# Heavy and Light Chain Swaps on an Antibody Fv Against a Dynein Light Chain

The target was a dynein light chain from Chironomini, and the sequence below may be one domain of it. Dynein light chains are small subunits of the dynein motor complex. The binder was an antibody Fv, one heavy and one light variable domain, and its residues are numbered sequentially along each chain as shown.

Target, dynein light chain: MAPQIDKGEIDKILTEKIEKILAEEKEFKNGKVKRWSDNIIRECLRELVKLQKPYKFIVTCIINQRCGNGLYQYVSCFSDPTKDIITTMHWKNDIIHCIVSVYALPVL

Starting design, heavy and light chains: VH: QVQLQQSGGGSVKPGGSLKLSCSASGFDLTSSSLSWVRQTPEKRLEWVASMNNKGNAVYPDTVKGRFTISRDTVKNIVYLQMSSLRSEDTAMYYCVRLRISSSYWGQGTTVTVSS VL: DVLLTQTPLSLPVSLGEQASISCRSSQSIDESNGGISLEWYLQKPGQSPKLLIYKISLRASGVPDRFSGSGSGTDFTLKISRVEAEDLGIYYCFQERDYRWTFGGGTKLEIK

Computed backbone of the complex, before any changes:
């Protein structure tokens, strides 16, 4: 059995990369959303691969403008909770709400 | 690199006024909130003012009406104007920028209010 | 406003001993909203406070793994598994809601 990834370490990676990309943005722009999400996903995957564990990683990113309306994401999986890691990080500042999920699935 | 460089402070008698400055570098005040926190001689940390990225201010009741947070977005400086000072306002004052995974504190500025 | 109550106020320890500090909030603190949650700070003598733990349990950059945060709802704990001399100082719990900040009263960690 390959050693299991620490969920707390994934949560830290997600938070730090979201902040790196989004925290200094002055305004929400629809035209930047693809670039922001692509950068967040790429940076998260780069750090996850550095953990050197035999996992497949799926990273999803939702970026929404904060305007007072709610945003909800629900996930259901058929999974093995003793082996699979599924975590979702909510991040917000004054102008942006960002939700990033990581699905870490062992390959063996 | 985010840095917060503070200036101002000093000694004043009760009823006096002081203005503190916090020069921000590495980020723009229009993209972030900034706050003032004081540490009393008893080592309590007390929040005294916040300003959001739009320039709106919030204060606790203990200083409302006596303290005013303001900013100069061209010079990237946040101010704390303190008036009607009391002995209980004696403290080390910090300007602080919060992020989710990090925080940035100025070096601190001492304010002493005594007769 | 959310009140934070820390215990103990003073915590004398021997080097290498475990330490545990409690913080109780007057209202539930929910990390799922994506904003600031329950945090822990350490202030060493002559320094400004430094972030140790954010979002209840996540260590800030450069913080050793002997520091751990836990809790939910209104009850939160900071643990130091093996106290070192550099860990001495005053610990504060902290929360922010709608730009209003609250600190715990502080816990002084000191040598017996």
């Amino acid at each position: 059995m390959a050693p299991q990834i620490d969920k707390g370490e994934i949560d830290k990676i997600l938070t730090e990369k979201i902040e790196k990309i989004l925290a200094e943005e002055k305004e929400f722009k629809n035209g930047k959303v693809k670039r922001w999400s692509d950068n967040i996903i790429r940076e998260c995957l780069r750090e996850l691969v550095k953990l050197q564990k035999p996992y497949k990683f799926i990273v999803t990113c939702i970026i929404n403008q904060r305007c007072g309306n709610g945003l909800y994401q629900y996930v259901s999986c058929f999974s093995d909770p003793t082996k699979d890691i599924i975590t979702t990080m909510h991040w917000k500042n004054d102008i942006i709400h960002c939700i990033v999920s990581v699905y870490a699935l062992p390959v063996l | 690199q985010v840095q917060l460089q503070q200036s101002g402070g000093g000694s004043v008698k009760p009823g006096g006024s002081l203005k503190l400055s916090c020069s921000a570098s590495g980020f723009d005040l229009t993209s972030s909130s900034l706050s003032w926190v004081r540490q009393t001689p008893e080592k309590r940390l007390e929040w005294v003012a916040s300003m959001n990225n739009k320039g709106n201010a919030v204060y606790p009741d203990t200083v409302k009406g006596r303290f005013t947070i303001s900013r100069d977005t061209v010079k990237n400086i946040v101010y704390l104007q303190m008036s009607s000072l009391r002995s209980e306002d004696t403290a080390m004052y910090y300007c602080v920028r919060l992020r989710i995974s990090s925080s940035y504190w100025g070096q601190g500025t001492t304010v002493t209010v005594s007769s | 406003d959310v009140l934070l109550t820390q215990t103990p106020l003073s915590l004398p320890v021997s080097l290498g001993e475990q330490a545990s500090i409690s913080c109780r909030s007057s209202q539930s603190i929910d990390e799922s909203n994506g904003g600031i949650s329950l945090e822990w700070y350490l202030q060493k003598p002559g320094q400004s406070p430094k972030l140790l733990i954010y979002k209840i349990s996540l260590r800030a950059s450069g913080v050793p793994d002997r520091f751990s945060g836990s809790g939910s709802g209104t009850d939160f704990t900071l643990k130091i598994s093996r106290v070192e001399a550099e860990d001495l100082g005053i610990y504060y719990c902290f929360q922010e809601r709608d730009y209003r900040w609250t600190f715990g009263g502080g816990t002084k960690l000191e040598i017996k």

Every structure and outcome here was computed: a structure prediction model's score for the interface decided each verdict, and no assay was run.

In the starting pose, heavy CDR-H3 lay against a target helix. Heavy Arg99, Ile100 and Ser101 all met target Glu19, Ile100 also reached target Thr15 and Trp91, and heavy Arg97 and Arg99 formed salt bridges with target Glu24. Heavy Asp28 paired with target Lys26, and heavy Asn53 sat on target Asp94. On the light chain, Gly34 hydrogen-bonded target Lys92 backbone to backbone, Tyr54 packed on target Thr15, Leu58 on target Asp11, and Tyr99 contacted target Asp94. This design was the first baseline.

## 1. Heavy I100V with heavy S101T

The first mutant carried two neighboring CDR-H3 swaps, I100V and S101T, and it far outperformed the baseline in silico. Ile100 had packed on target Thr15, Glu19 and Trp91. Val100 kept only the Trp91 packing, along with the backbone hydrogen bond to target Glu19. Thr101 kept both of Ser101's hydrogen bonds to Glu19, one from its backbone and one from its side chain, and added packing on target Thr15, Glu16 and Glu19. Heavy Ser102 also gained a hydrogen bond to Glu19. Threonine has serine's hydroxyl plus a methyl group, which may explain the added packing, but the two swaps were not separated. Both entered the baseline.

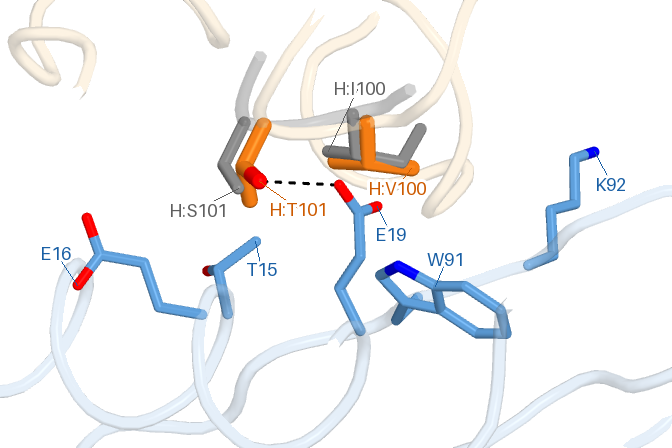
Close-up of heavy I100V and S101T, with the old side chains in gray, the new ones in orange and target residues Thr15, Glu16, Glu19, Trp91 and Lys92 in blue. Only one of the repeated predictions is pictured each time, with dashes for its possible hydrogen bonds; the text goes by what most predictions agree on, which may be fewer bonds.

## 2. Heavy N53H

Swapping heavy Asn53 in CDR-H2 for histidine, N53H, left predicted affinity essentially unchanged. Asn53 had packed on target Asp94 and hydrogen-bonded to it through its backbone. His53 lost that hydrogen bond but packed on both Asp94 and target Ile95, while light Tyr99 lost its packing on Asp94. The gains and losses probably offset each other. The baseline kept Asn53.

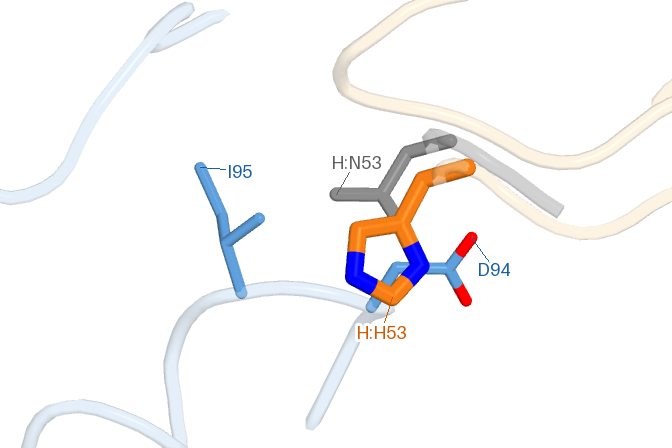
Close-up of heavy N53H with target residues Asp94 and Ile95.

## 3. Heavy S33E with light R59G

This mutant joined S33E in heavy CDR-H1 to R59G in light CDR-L2, and it was predicted to destabilize the complex severely. Ser33 had made only slight contact with target Asp94, and Arg59 had given a backbone hydrogen bond to target Lys12. With both swaps, the model no longer placed the binder with confidence, so there were no new contacts to read. Glu33 would put a negative charge near the negative Asp94, a plausible source of trouble, but R59G may have contributed as well. Neither swap was kept.

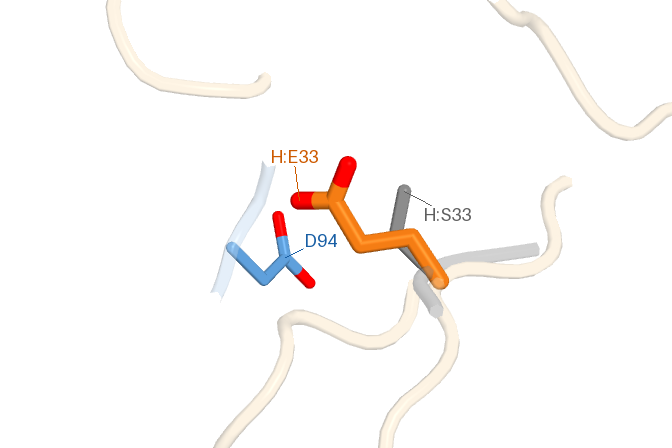
Close-up of heavy S33E laid onto the earlier design's pose, with target residue Asp94.

## 4. Heavy R99L

The single CDR-H3 swap R99L scored above the baseline, a clear gain though not a dramatic one. Arg99 had packed on target Glu19 and Ala23 and formed salt bridges with target Glu19 and Glu24. Leu99 kept only the packing on Glu19, while light Leu58 picked up packing on target Gly8. On paper the mutant gave up more than it gained, so the contacts do not explain the improvement. Leu99 joined the baseline.

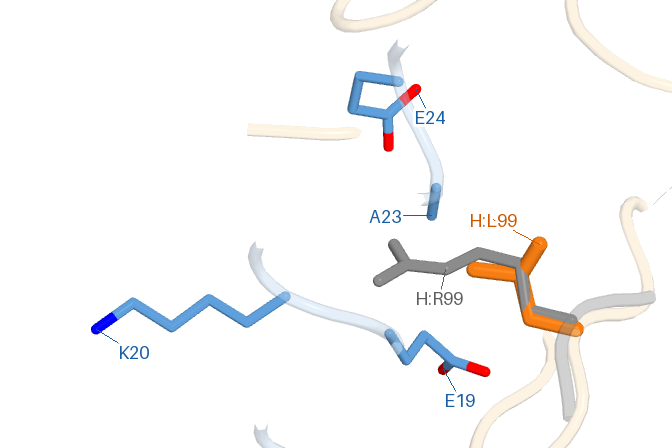
Close-up of heavy R99L with target residues Glu19, Lys20, Ala23 and Glu24.

## 5. Heavy L99Y with heavy T101R

With L99Y and T101R together in CDR-H3, predicted affinity decreased sharply. Leu99 had packed on target Glu19, and Thr101 had combined packing on target Thr15, Glu16 and Glu19 with two hydrogen bonds to Glu19. The model offered no trustworthy placement for the mutant. Arg101 might have been expected to suit the nearby acids, but both new side chains are much larger than the old ones, and crowding is a reasonable guess. The pair cannot be split, and the baseline stood.

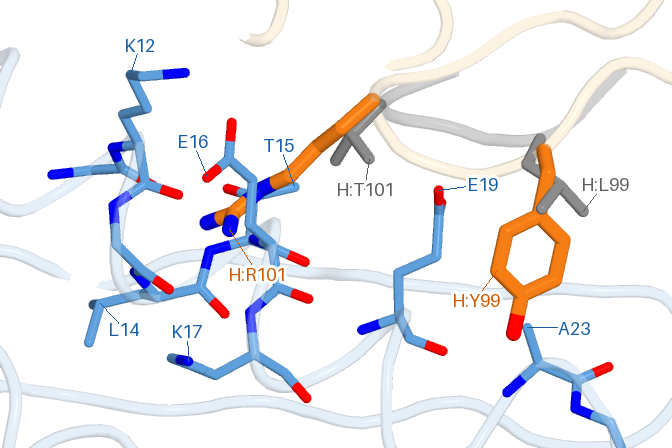
Close-up of heavy T101R and L99Y laid onto the earlier design's pose, with target residues including Thr15, Glu16, Glu19, Ala23 and Glu24.

## 6. Heavy V100N with heavy T101N

Two asparagines, V100N and T101N, went into the same loop, and the predicted effect was strongly negative. Asn100 still packed on target Trp91, and its side chain hydrogen-bonded to the backbone of target Lys92, but the backbone hydrogen bond to target Glu19 was gone. Asn101 kept only the packing on target Thr15, losing both hydrogen bonds to Glu19. Heavy Ser102 lost its hydrogen bond to Glu19, and light Gly34 lost its backbone pairing with Lys92. New packing by light Glu31 on target His90 and light Ser32 on target Tyr72 did not make up for this. The lost links to Glu19 probably mattered, though which swap cost more is unknown. The baseline was unchanged.

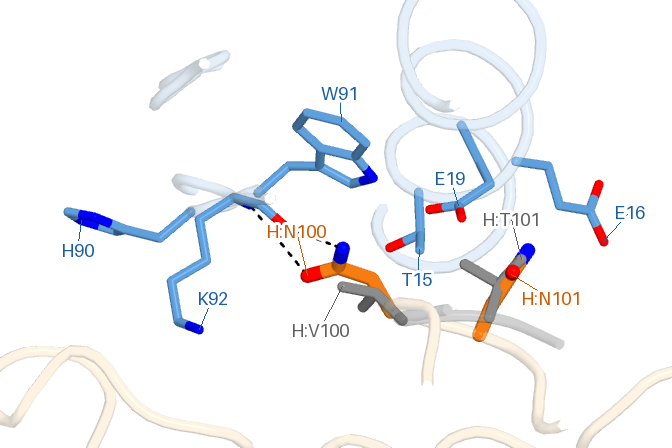
Close-up of heavy V100N and T101N with target residues Thr15, Glu16, Glu19, His90, Trp91 and Lys92.

## 7. Heavy L99G with heavy T101S

Here both CDR-H3 side chains were trimmed, by L99G and T101S, and the mutant scored far below the baseline. Leu99's packing on target Glu19 and Thr101's contacts with target Thr15, Glu16 and Glu19 had no reliable counterpart, because the predicted pose was not confident. Serine keeps the hydroxyl but lacks threonine's methyl, and glycine has no side chain to pack, so lost packing is a likely factor. The shares of the two swaps remain unresolved, and neither was carried forward.

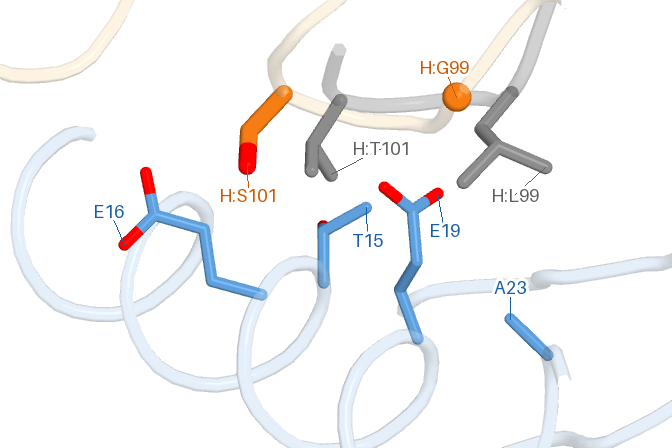
Close-up of heavy T101S and L99G laid onto the earlier design's pose, with target residues Thr15, Glu16, Glu19 and Ala23.

## 8. Heavy S31H with heavy L99N

S31H in CDR-H1 was paired with L99N in CDR-H3, and the mutant underperformed the baseline in silico by a wide margin. His31 kept Ser31's packing on target Lys26 and added a side-chain hydrogen bond to that residue's backbone. Asn99 still packed on target Glu19, as Leu99 had. Light Asn33 gained a backbone hydrogen bond to target Lys92, while heavy Asp28 lost its packing on Lys26. These contacts do not account for so large a drop. Replacing a greasy leucine with a polar asparagine is one suspect, but the pairing leaves it unproven. The baseline stayed put.

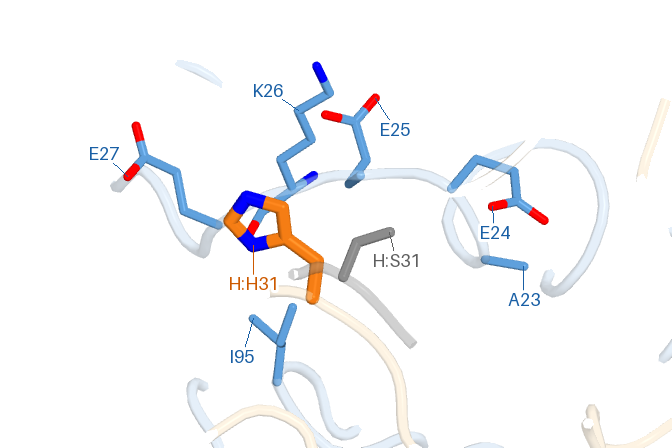
Close-up of heavy S31H with target residues Ala23, Glu24, Glu25, Lys26, Glu27 and Ile95.

## 9. Light G34L

A lone swap in light CDR-L1, G34L, was predicted to be nearly neutral. Gly34 had made a backbone-to-backbone hydrogen bond with target Lys92. Leu34 lost it and only grazed target Arg66 and Lys92, while heavy Leu99 gained packing on target Ala23. That one hydrogen bond therefore seemed dispensable in this setting. Gly34 remained in the baseline.

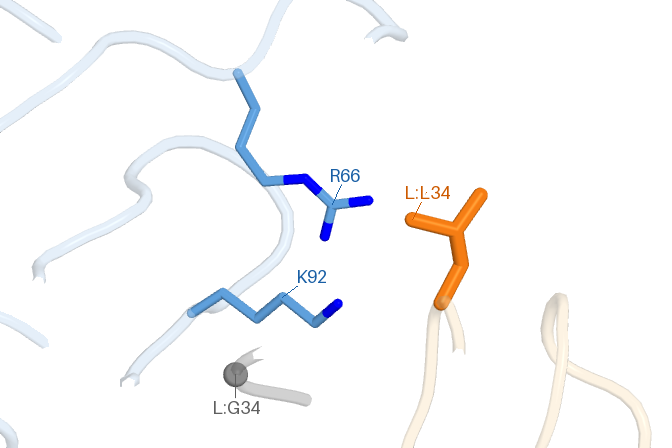
Close-up of light G34L, with the old binder laid onto the new pose and target residues Arg66 and Lys92.

## 10. Heavy R97L

Heavy R97L, a single swap in CDR-H3, was predicted to destabilize the complex badly. Arg97 had formed a salt bridge with target Glu24. Leu97 could not, and it made only slight contact with target Asp94 as the whole binder settled into a different pose. Since nothing else was changed, the drop belongs to this position, and the likely reason is the loss of a positive charge facing an acid. The baseline kept Arg97.

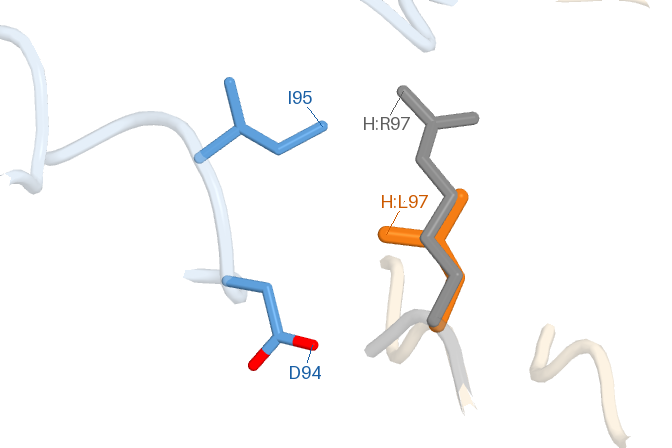
Close-up of heavy R97L, with the old binder laid onto the new pose and target residues Asp94 and Ile95.

## 11. Heavy R97Y with light L58T

This mutant combined R97Y in heavy CDR-H3 with L58T in light CDR-L2, and its predicted affinity fell far below the baseline's. Arg97 had held its salt bridge with target Glu24, and Leu58 had packed on target Gly8 and Asp11. No dependable pose came back. Tyrosine, like the leucine tried before it, lacks the positive charge to pair with Glu24, which fits the result. Threonine also offers less greasy surface than leucine, so L58T may share the blame. Both swaps were dropped.

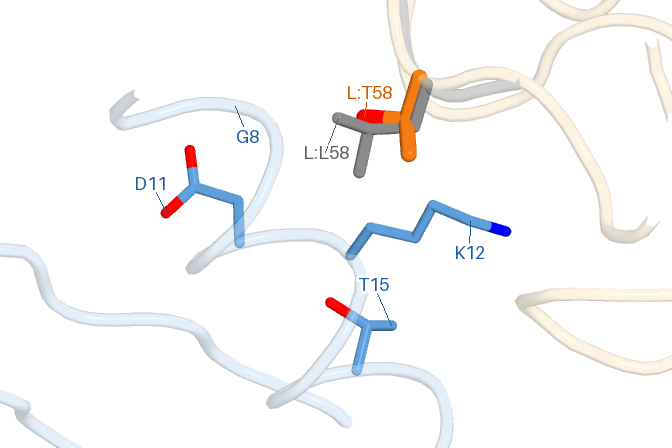
Close-up of light L58T laid onto the earlier design's pose, with target residues Gly8, Asp11, Lys12 and Thr15.

## 12. Heavy N52Y with heavy V100N

N52Y in CDR-H2 came together with V100N in CDR-H3, and the computed outcome was much worse than the baseline. Asn52 had only brushed target Asp94, whereas Tyr52 packed on target Cys67 and Gly68 in a shifted pose. Asn100 kept its packing on target Trp91 but again lacked the backbone hydrogen bond to target Glu19. A polar side chain in valine's place may suit Trp91 poorly, though the bulky Tyr52 could equally have driven the shift. The baseline held.

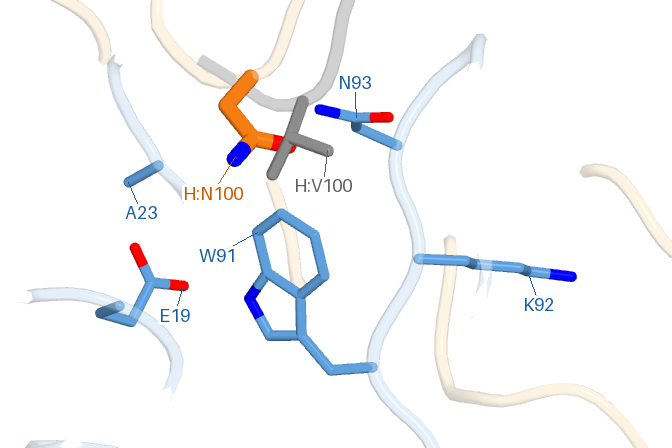
Close-up of heavy V100N, with the old binder laid onto the new pose and target residues Glu19, Ala23, Trp91, Lys92 and Asn93.

## 13. Light G35F with light S57Y

Two aromatic swaps on the light chain, G35F in CDR-L1 and S57Y in CDR-L2, were together predicted to stabilize the complex by a clear margin. Gly35 had barely met target Lys92, while Phe35 packed on target His90, Trp91, Lys92 and His97. Ser57 had no steady partner, while Tyr57 hydrogen-bonded to target Lys7 and Asp11 and packed on Asp11. Light Glu31 gained a salt bridge with Lys92, and light Asn33 gained packing on target Tyr72 and a backbone hydrogen bond to His90. The Gly34 hydrogen bond to Lys92 was lost. New aromatic surface on both loops is the probable reason, with the credit shared. Both swaps entered the baseline.

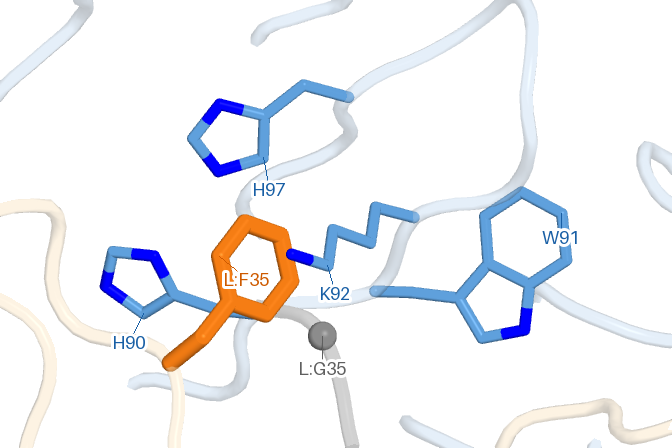
Close-up of light G35F, with the old binder laid onto the new pose and target residues His90, Trp91, Lys92 and His97.

## 14. Heavy S102Y with light K55F

The next mutant carried S102Y in heavy CDR-H3 and K55F in light CDR-L2, and it scored below the baseline. Ser102 had hydrogen-bonded to target Glu19, which Tyr102 scarcely touched. Lys55's side chain had hydrogen-bonded to the backbone of target His90, and Phe55 packed on target Met89 instead. The salt bridge from light Glu31 to target Lys92 and the packing of light Tyr57 on target Asp11 also vanished. Polar contacts were lost at both positions, a likely but unapportioned cause. Neither swap was retained.

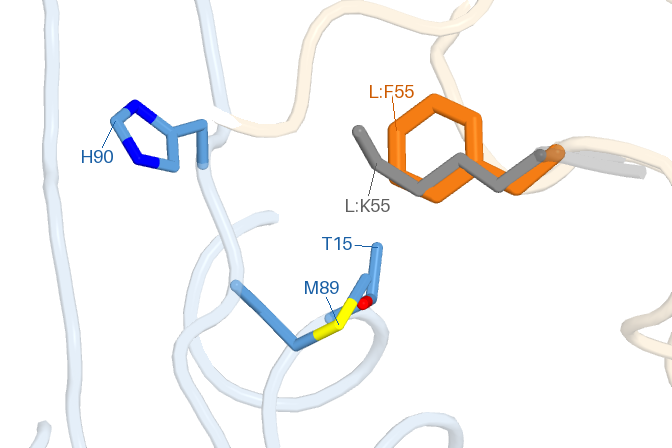
Close-up of light K55F with target residues Thr15, Met89 and His90.

## 15. Heavy N53L with heavy T101K

N53L in CDR-H2 and T101K in CDR-H3 were tried together, and the predicted effect was heavily negative. Asn53 had packed on target Asp94 and hydrogen-bonded to it through its backbone, and Thr101 had its usual contacts with target Thr15, Glu16 and Glu19. The model could not settle on a pose. Like arginine before it, Lys101 carried a positive charge toward an acidic patch without benefit, perhaps because the long side chain did not fit. N53L may have contributed. The baseline was untouched.

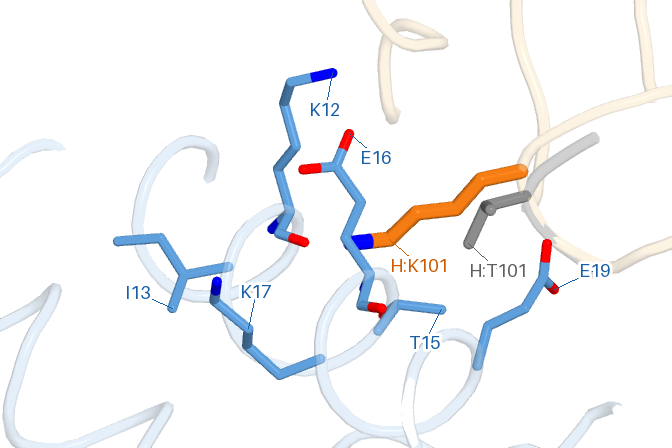
Close-up of heavy T101K laid onto the earlier design's pose, with target residues Lys12, Ile13, Thr15, Glu16, Lys17 and Glu19.

## 16. Light Y54A

The light framework swap Y54A, made alone, lowered predicted affinity by a clear but not drastic amount. Tyr54 had packed on target Thr15, and Ala54 had no steady contact. Heavy Val100 took up packing on Thr15, heavy Leu99 packed on target Ala23, and heavy Ser102 added a backbone hydrogen bond to target Glu19. Against that, heavy Thr101 lost its packing on target Glu16 and Glu19, and light Glu31 lost its salt bridge with target Lys92. The small alanine probably could not fill tyrosine's space. Tyr54 stayed.

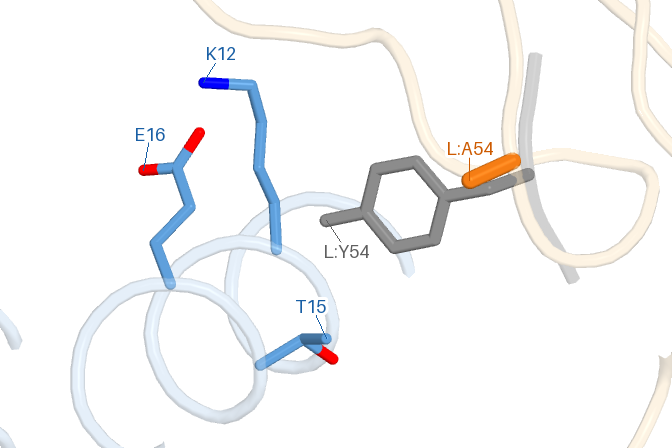
Close-up of light Y54A with target residues Lys12, Thr15 and Glu16.

## The final design

The best design overall was the baseline set by the thirteenth mutant. It carried heavy R99L, I100V and S101T and light G35F and S57Y, and it was predicted to be far better than the starting design.

Final design, heavy and light chains: VH: QVQLQQSGGGSVKPGGSLKLSCSASGFDLTSSSLSWVRQTPEKRLEWVASMNNKGNAVYPDTVKGRFTISRDTVKNIVYLQMSSLRSEDTAMYYCVRLLVTSSYWGQGTTVTVSS VL: DVLLTQTPLSLPVSLGEQASISCRSSQSIDESNGFISLEWYLQKPGQSPKLLIYKIYLRASGVPDRFSGSGSGTDFTLKISRVEAEDLGIYYCFQERDYRWTFGGGTKLEIK

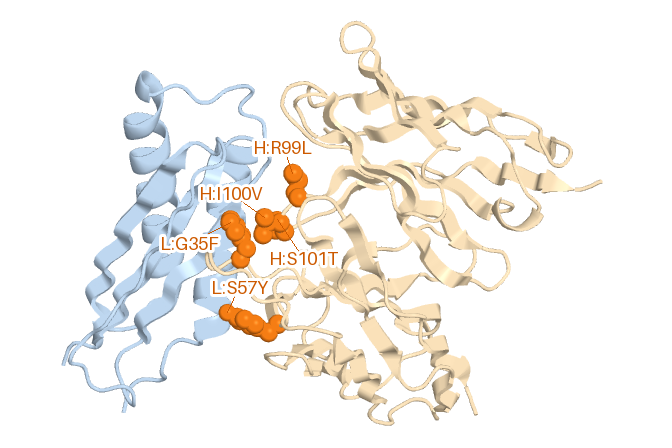
The whole final complex, with the target in pale blue, the binder in pale orange and the side chains that differ from the start as orange spheres.

## What this target wants from a binder

The predictions favor a heavy CDR-H3 fitted closely to the target helix around Thr15, Glu16 and Glu19. Heavy position 101 did best with threonine, small and hydroxyl-bearing; arginine, asparagine, serine and lysine all came with large losses, though always beside another swap. Position 100 favored valine, while asparagine lost heavily in two different pairs. At position 99, leucine beat arginine on its own, and tyrosine, glycine and asparagine all sat in losing pairs.

The clearest charge requirement was a positive side chain at heavy position 97, facing target Glu24. Leucine alone there was very costly, and tyrosine did no better in a pair. Positive charge was not a general remedy, however, as position 101 showed.

On the light chain, the predictions favor aromatic side chains: tyrosine at position 54 against Thr15, supported by a single swap, and phenylalanine at 35 with tyrosine at 57, supported only as a pair, against the strand around Trp91 and the helix at Lys7 and Asp11. Leucine at 58, lysine at 55 and serine at heavy 102 look worth keeping, but their evidence comes from paired swaps.

Some positions were forgiving. Histidine at heavy 53 and leucine at light 34 changed little, although the latter was tested before Phe35 arrived. The predictions advise against adding negative charge near Asp94, crowding or trimming the center of CDR-H3, and judging a swap by its number of contacts alone, since R99L improved the prediction while making fewer of its own.